User: The target is the molybdopterin synthase sulfur carrier subunit.

Target sequence: MVKVEFLGPIGKADMELEVSSLKELKEVLKKDQELSSWLEDCAVAVNDTIVNSLEVALRSGDRVSLLPPVCGG

Starting minibinder: SRRIRFIEKYFRIIAKQLRRYLKNGEIREAKALYNYFKNLAYRLIGEVAGMPYSEARDAKEAAAELRAVMEEVANQ

The predicted pose of the binder on its target:
Amino acid sequence: MVKVEFLGPIGKADMELEVSSLKELKEVLKKDQELSSWLEDCAVAVNDTIVNSLEVALRSGDRVSLLPPVCGG
Amino acid sequence: SRRIRFIEKYFRIIAKQLRRYLKNGEIREAKALYNYFKNLAYRLIGEVAGMPYSEARDAKEAAAELRAVMEEVANQ
């Protein structure tokens, strides 16, 4: 299970997902209409290190943090 | 308190990366990250400054560190 943290002012609770890459994670999260446009603008950190690629593999126990550049749209 | 902890982590992740870029001499990358986050980061720093110390001590400390490194990057 990969833990997804929504950082900053959004207030969304952590999620646990069974995914093997950031690309797969993004596809799962895009199914939520409230998140889809917000997610396009977020930077991503894996285990507290900001990453620049969706080709990052994920393993059980990894933490993914979403860091928005703007608040609420 | 969960929101405050998420804001604290937000500050710490950004500050750590800005410090790493500066340490490595990667000034262009530091400026790009600074510009990407600065508007929300400064807003949240201001919000945390208005919170009671007893509720937000760690977030206030993280805010001070983020502000310091952001100012350092802005002076590059």

Advisor: All structures and binding effects here come from computation, not measurement.

User: How does the binder fare with Ile13Lys and Lys16Asn together?

Advisor: This candidate ranks far worse, so the start remains the working design. Ile13, on the binder's first helix, packs against target Ala45, Asp48, Ile50 and Leu67, while Lys16 only grazes target Asp48. The candidate cannot be placed reliably. Burying a charge in a largely nonpolar patch is a plausible cause, though the changes are not separated.

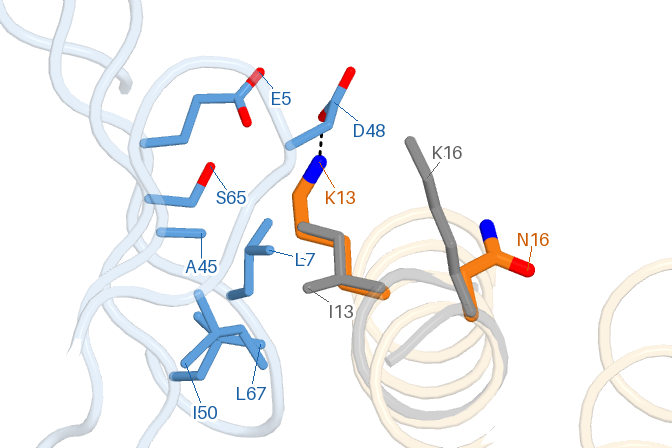
Ile13Lys and Lys16Asn, with old side chains gray, new ones orange, and target residues including Ala45, Asp48 and Ile50 blue. These views use one predicted model apiece and draw its polar contacts as dashes; the discussion ignores those that don't recur across predictions.

User: What about Tyr36Phe?

Advisor: It is predicted to be advantageous and enters the working design. On the second helix, tyrosine hydrogen-bonds to the target backbone at Asp41 and Ala43 and rests on Pro69. Phenylalanine gives up those bonds and packs against target Cys42, Ala43 and Pro69, while binder Arg43 gains contact with target Cys71. The added packing may outweigh the lost bonds.

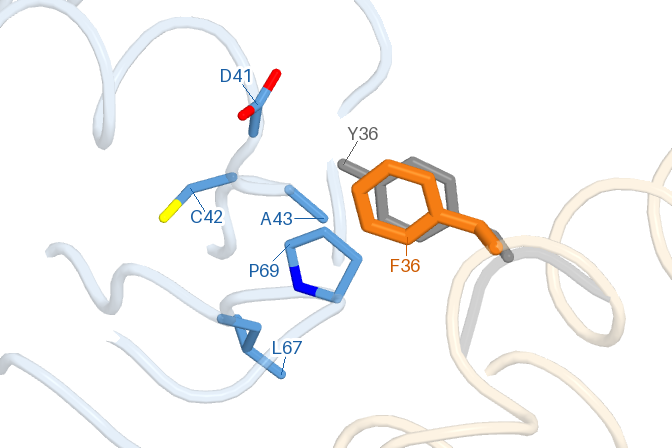
Tyr36Phe beside target Asp41, Cys42, Ala43 and Pro69.

User: And Phe37Tyr, next door?

Advisor: A much weaker binder is expected, so Phe37 stays. Its ring lies against target Ala43 and Leu67. Tyrosine adds hydrogen bonds to their backbones and reaches target Pro68 and Pro69, but binder Phe36 loses target Ala43. Accommodating the hydroxyl may cost more than the new contacts repay.

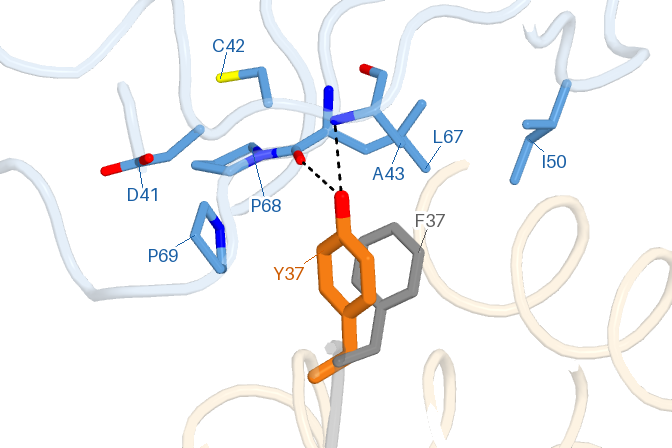
Phe37Tyr among target Ala43, Leu67, Pro68 and Pro69.

User: How does Phe37Met compare?

Advisor: It ranks worse than the working design and is dropped. Methionine loses the ring's packing on target Ala43 and Leu67 and only brushes Pro69, suggesting that a flexible chain fills this space less well.

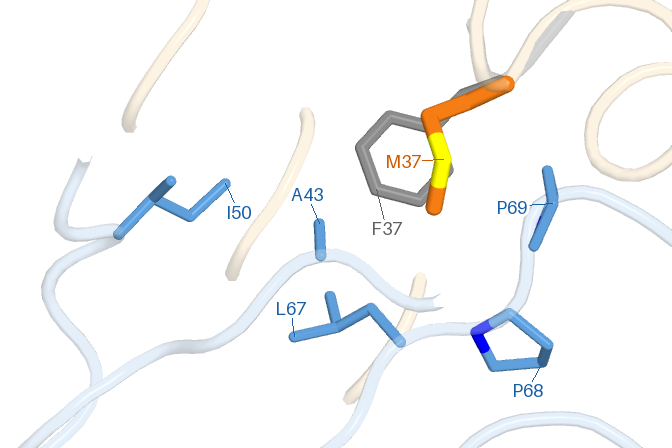
Phe37Met near target Ala43, Leu67 and Pro69.

User: What does Gly50Lys do?

Advisor: It is predicted to be tolerated, ranking about the same, and is not adopted. Neither residue at this second-helix position makes lasting contact with the target.

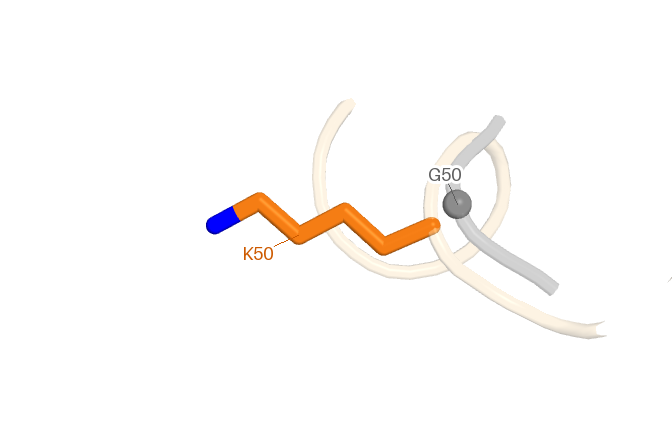
Gly50Lys, with no target residue close enough to draw.

User: What happens with Ile13Arg?

Advisor: The change is predicted to be severely damaging and is discarded. Isoleucine's fit against target Ala45, Asp48, Ile50 and Leu67 gives way to an uncertain binding arrangement. Despite the nearby aspartate, the patch seems unsuited to a long, charged side chain.

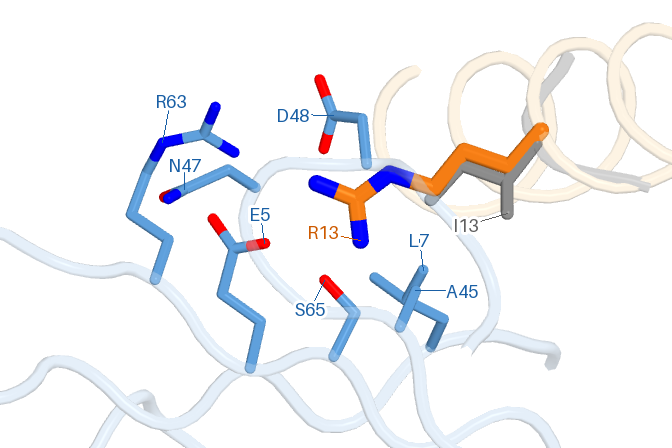
Ile13Arg laid onto the earlier design's pose, near target Ala45, Asp48 and Arg63.

User: And Phe37Val?

Advisor: This candidate is expected to be a weaker binder, so Phe37 remains. Valine is nonpolar but apparently too short to reach target Ala43 and Leu67 as the ring does, and it holds no consistent target contact.

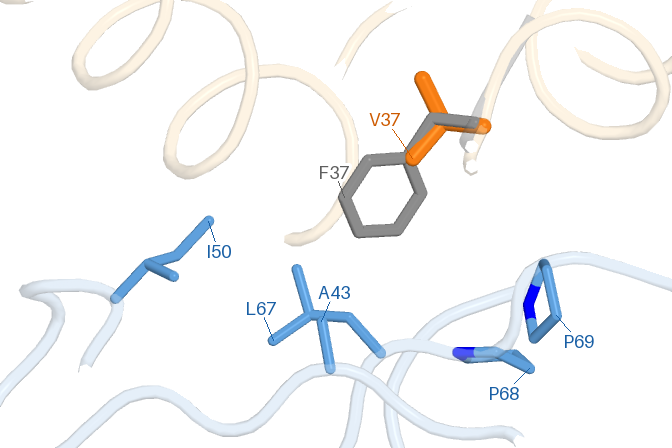
Phe37Val with target Ala43, Ile50 and Leu67.

User: Suppose Phe37Tyr comes with Leu40Tyr?

Advisor: The pair ranks far worse and is set aside. Binder Phe37 normally meets target Ala43 and Leu67, and binder Leu40, a helical turn away, nestles against target loop residues Pro9, Pro68, Pro69, Val70 and Cys71. With both tyrosines, no dependable pose emerges. Crowding is possible, but Phe37Tyr alone already ranks far worse, so Leu40Tyr's share is unknown.

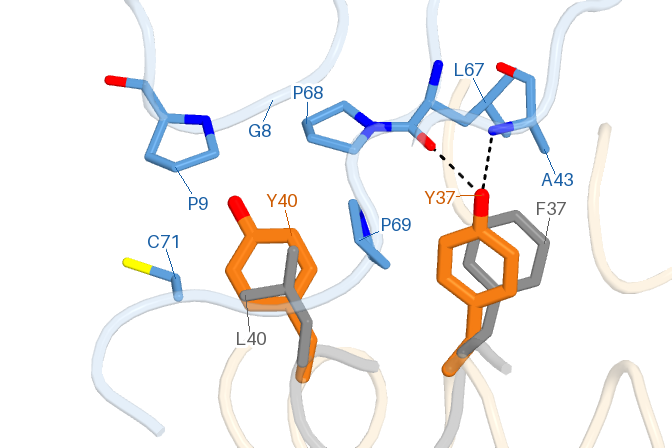
Leu40Tyr and Phe37Tyr near target Pro9, Ala43, Leu67 and Pro69.

User: How about Arg3Tyr?

Advisor: It ranks about level, and Arg3 is retained. Arginine, early in the first helix, skims target Pro9. Tyrosine packs against that proline, and binder Phe6 gains a backbone hydrogen bond with target Gly8, yet these additions bring no clear benefit.

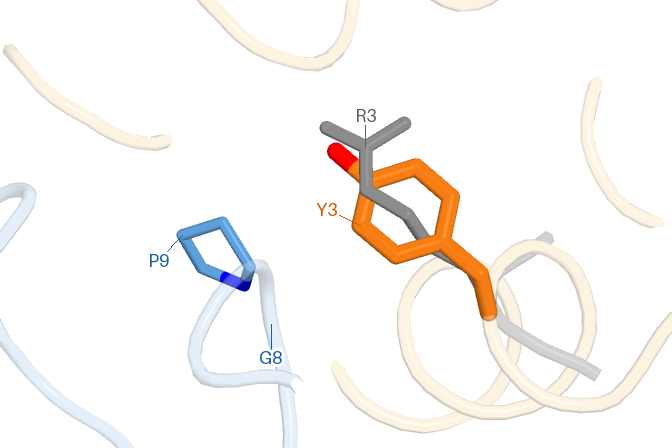
Arg3Tyr beside target Gly8 and Pro9.

User: What is the prediction for Ile13His?

Advisor: A far weaker binder is expected, and Ile13 stays. The candidate has no trustworthy placement. A flat, polar ring probably cannot reproduce isoleucine's fit among target Ala45, Ile50 and Leu67.

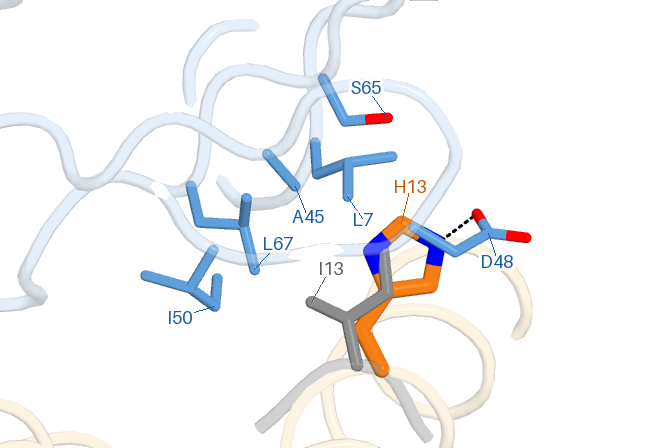
Ile13His among target Ala45, Asp48, Ile50 and Leu67.

User: What about Gln17Glu with Tyr21Leu?

Advisor: Together they rank better, and both first-helix changes join the working design. Glutamate leans on target Ile50 as glutamine does, while leucine gives up tyrosine's faint contact with target Asn52. Binder Lys16 gains a hydrogen bond to target Thr49. The helix may sit more favorably, but neither change can be credited alone.

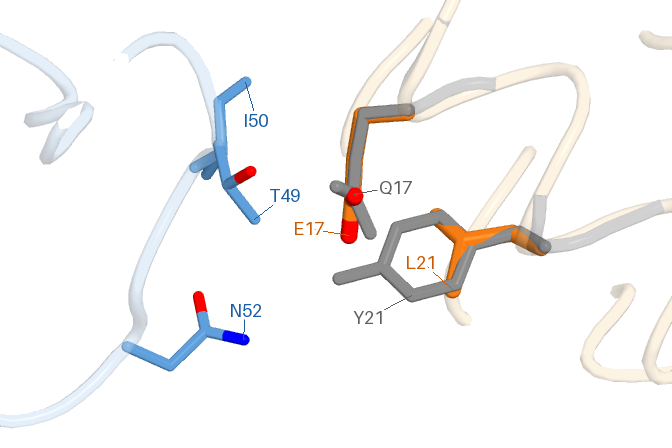
Gln17Glu and Tyr21Leu near target Thr49, Ile50 and Asn52.

User: And Lys9Val?

Advisor: It is predicted to be highly damaging and is not kept. Binder Lys9, on the first helix, forms salt bridges with target Glu5 and Asp48 and lies against Leu7. Valine preserves only the packing. The bridges appear to matter much more than any repulsion between lysine and nearby target Arg63.

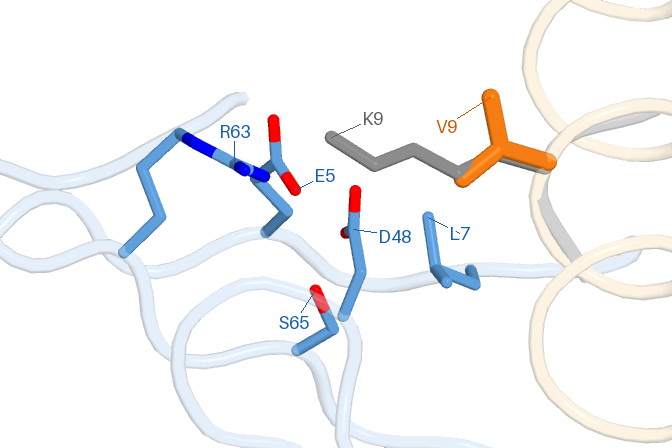
Lys9Val with target Glu5, Leu7, Asp48 and Arg63.

User: How does Leu44Trp fare?

Advisor: It ranks worse, leaving Leu44 in place on the second helix. Leucine packs against target Pro9, whereas tryptophan only grazes target Leu7, Gly8, Pro9 and Cys71. Binder Tyr10 also loses target Leu7 and Gly8, and binder Leu40 loses target Pro9. The bulky ring seems to disturb its neighbors' seating.

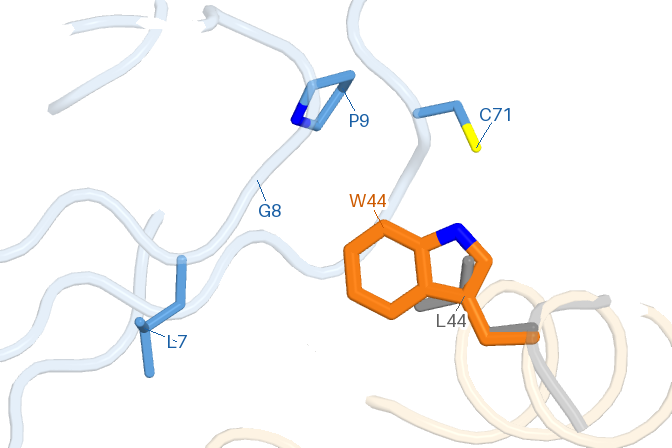
Leu44Trp beside target Leu7, Gly8, Pro9 and Cys71.

User: What does Leu40Ile do?

Advisor: This candidate is expected to be a much weaker binder, so Leu40 stays. Isoleucine retains target Pro9, Pro69, Val70 and Cys71 but loses Pro68. Branching nearer the backbone may fit this loop poorly, although the contacts hardly explain so large a drop.

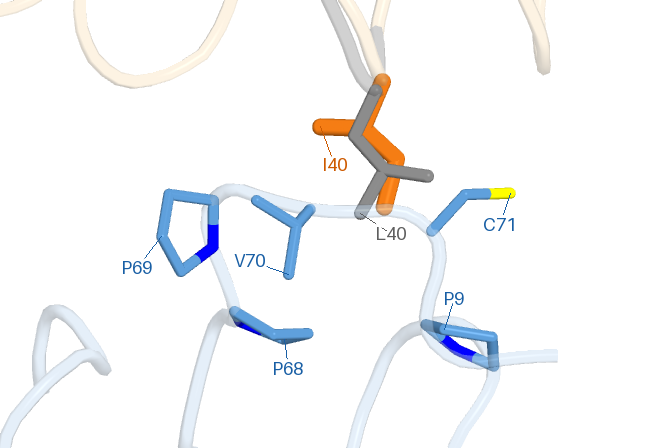
Leu40Ile against target Pro9, Pro68, Pro69, Val70 and Cys71.

User: And Phe36Lys?

Advisor: It is predicted to be tolerated, with no clear gain, so the working design keeps Phe36. Lysine loses the packing on target Cys42 and Ala43, retains Pro69 and hydrogen-bonds to the Asp41 backbone. Binder Phe37 picks up target Pro68 and Pro69, so gains and losses may cancel.

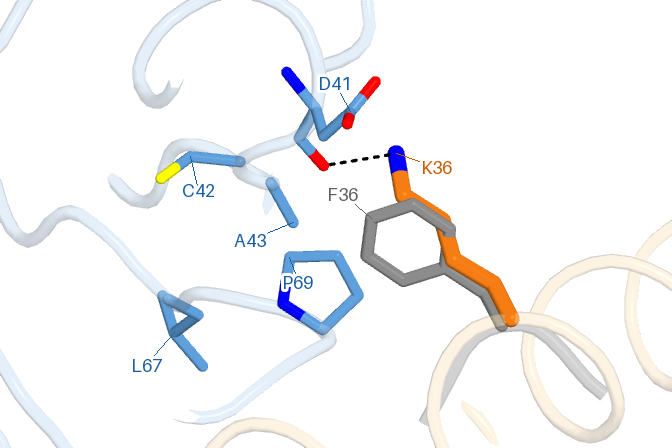
Phe36Lys near target Asp41, Cys42, Ala43 and Pro69.

User: What happens with Ile13Glu?

Advisor: It ranks far worse and is dropped. No reliable pose replaces isoleucine's packing. Glutamate would bring a negative charge close to target Asp48 and nonpolar Ala45, Ile50 and Leu67. Since positive residues and histidine also fare badly, lost hydrophobic fit is the likelier common cause.

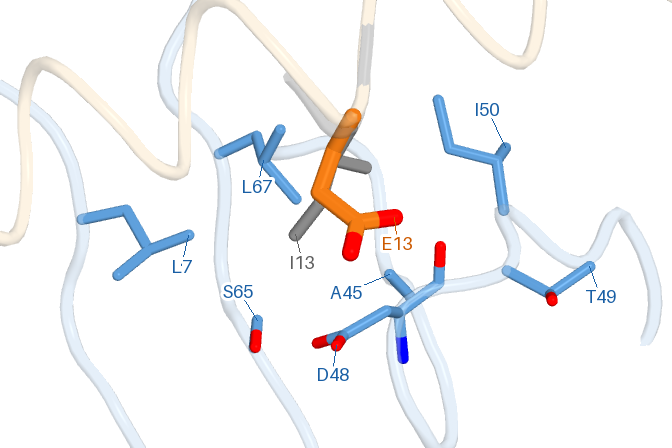
Ile13Glu laid onto the earlier design's pose, near target Ala45, Asp48, Ile50 and Leu67.

User: How about Glu17Asn with Phe37Ile?

Advisor: The combination is predicted to be damaging, and neither change is kept. Asparagine hydrogen-bonds to the target backbone at Asp48 and Ile50 and packs against Thr49 and Ile50. Isoleucine, however, trades the ring's hold on target Ala43 and Leu67 for a light touch on Pro68. Binder Lys9 also loses its bridge to target Asp48, and binder Ile13 loses target Ala45 and Ile50. These losses may outweigh the new bonds, but cannot be assigned to either change.

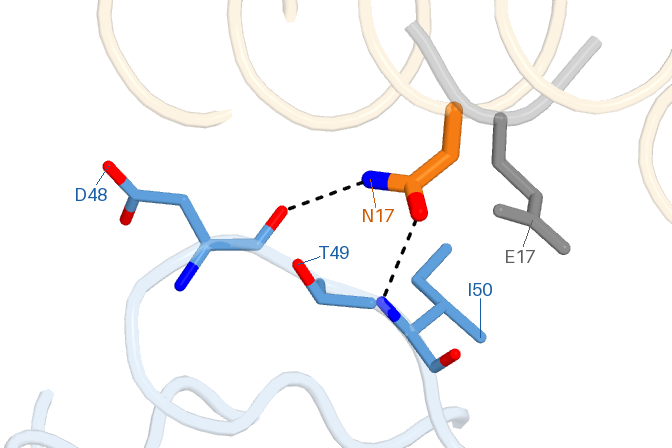
Glu17Asn beside target Asp48, Thr49 and Ile50.

User: And Tyr10Lys with Leu40Phe?

Advisor: This candidate ranks far worse and is discarded. Binder Tyr10, on the first helix, covers target Leu7, Gly8, Leu67 and Pro68 and hydrogen-bonds to the Pro68 backbone, while binder Leu40 fits the adjoining loops. With both replaced, the pose becomes uncertain. Removing the ring at one site or adding bulk at the other could be responsible.

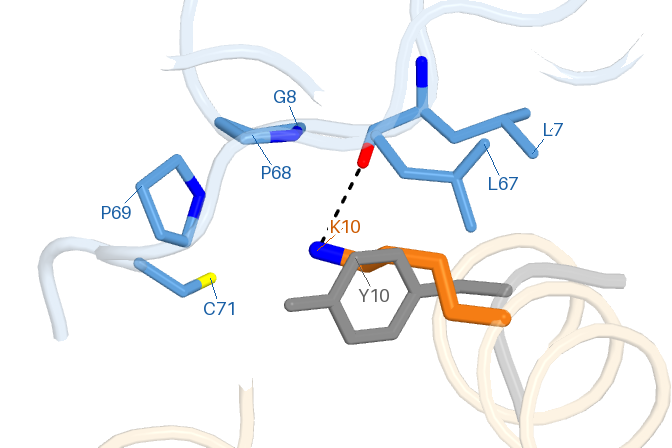
Tyr10Lys near target Leu7, Gly8, Leu67 and Pro68.

User: What does Phe6Lys do?

Advisor: It is predicted to be strongly advantageous and joins the working design. Phenylalanine, on the first helix, simply rests on target Leu7. Lysine keeps that contact and adds a salt bridge with target Asp14, a hydrogen bond to the backbone of target Lys12, and a backbone-to-backbone bond with target Gly8. Its carbon chain seems to supply the packing while its charged tip reaches polar partners that a phenyl ring cannot use.

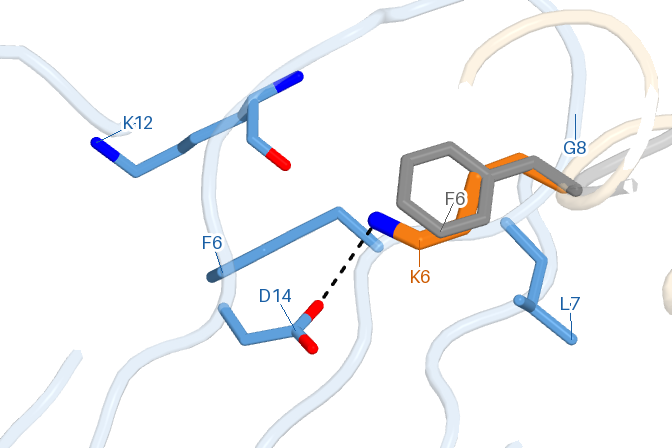
Binder Phe6Lys with target Leu7, Gly8, Lys12 and Asp14.

User: Which design ranks best overall?

Advisor: The one carrying Phe6Lys, Gln17Glu, Tyr21Leu and Tyr36Phe. It ranks far better than the start, and its interface is predicted with confidence.

Final sequence: SRRIRKIEKYFRIIAKELRRLLKNGEIREAKALYNFFKNLAYRLIGEVAGMPYSEARDAKEAAAELRAVMEEVANQ

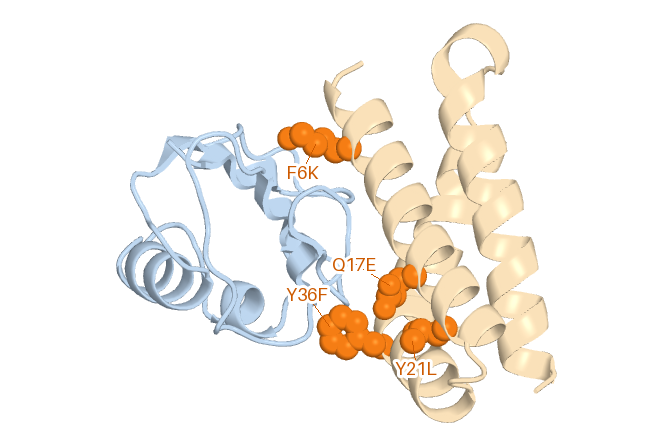
The whole final complex, with the target pale blue, the binder pale orange and side chains that differ from the start as orange spheres.

User: What does this target want from a binder?

Advisor: The predictions favor two helices presenting a closely fitted nonpolar center. Binder Ile13 sits against target Ala45, Ile50 and Leu67, and binder Phe37 against target Ala43 and Leu67. Leucine suits binder position 40, along the target's Pro68 to Cys71 loop, and position 44, on target Pro9. Binder Tyr10 adds packing and a backbone hydrogen bond, though its contribution is never isolated.

Around that center, they favor lysines with acidic partners: binder Lys6 for target Asp14, and binder Lys9 for target Glu5 and Asp48. On the binder, Glu17 and Leu21 are favored as a pair, position 36 accepts phenylalanine or lysine, and positions 3 and 50 tolerate the changes tried.

They argue against charged or polar residues at binder position 13, a hydroxyl or a nonaromatic replacement at 37, isoleucine at 40, tryptophan at 44 and losing the salt bridges at 9. Extra hydrogen bonds appear useful only when the central packing survives.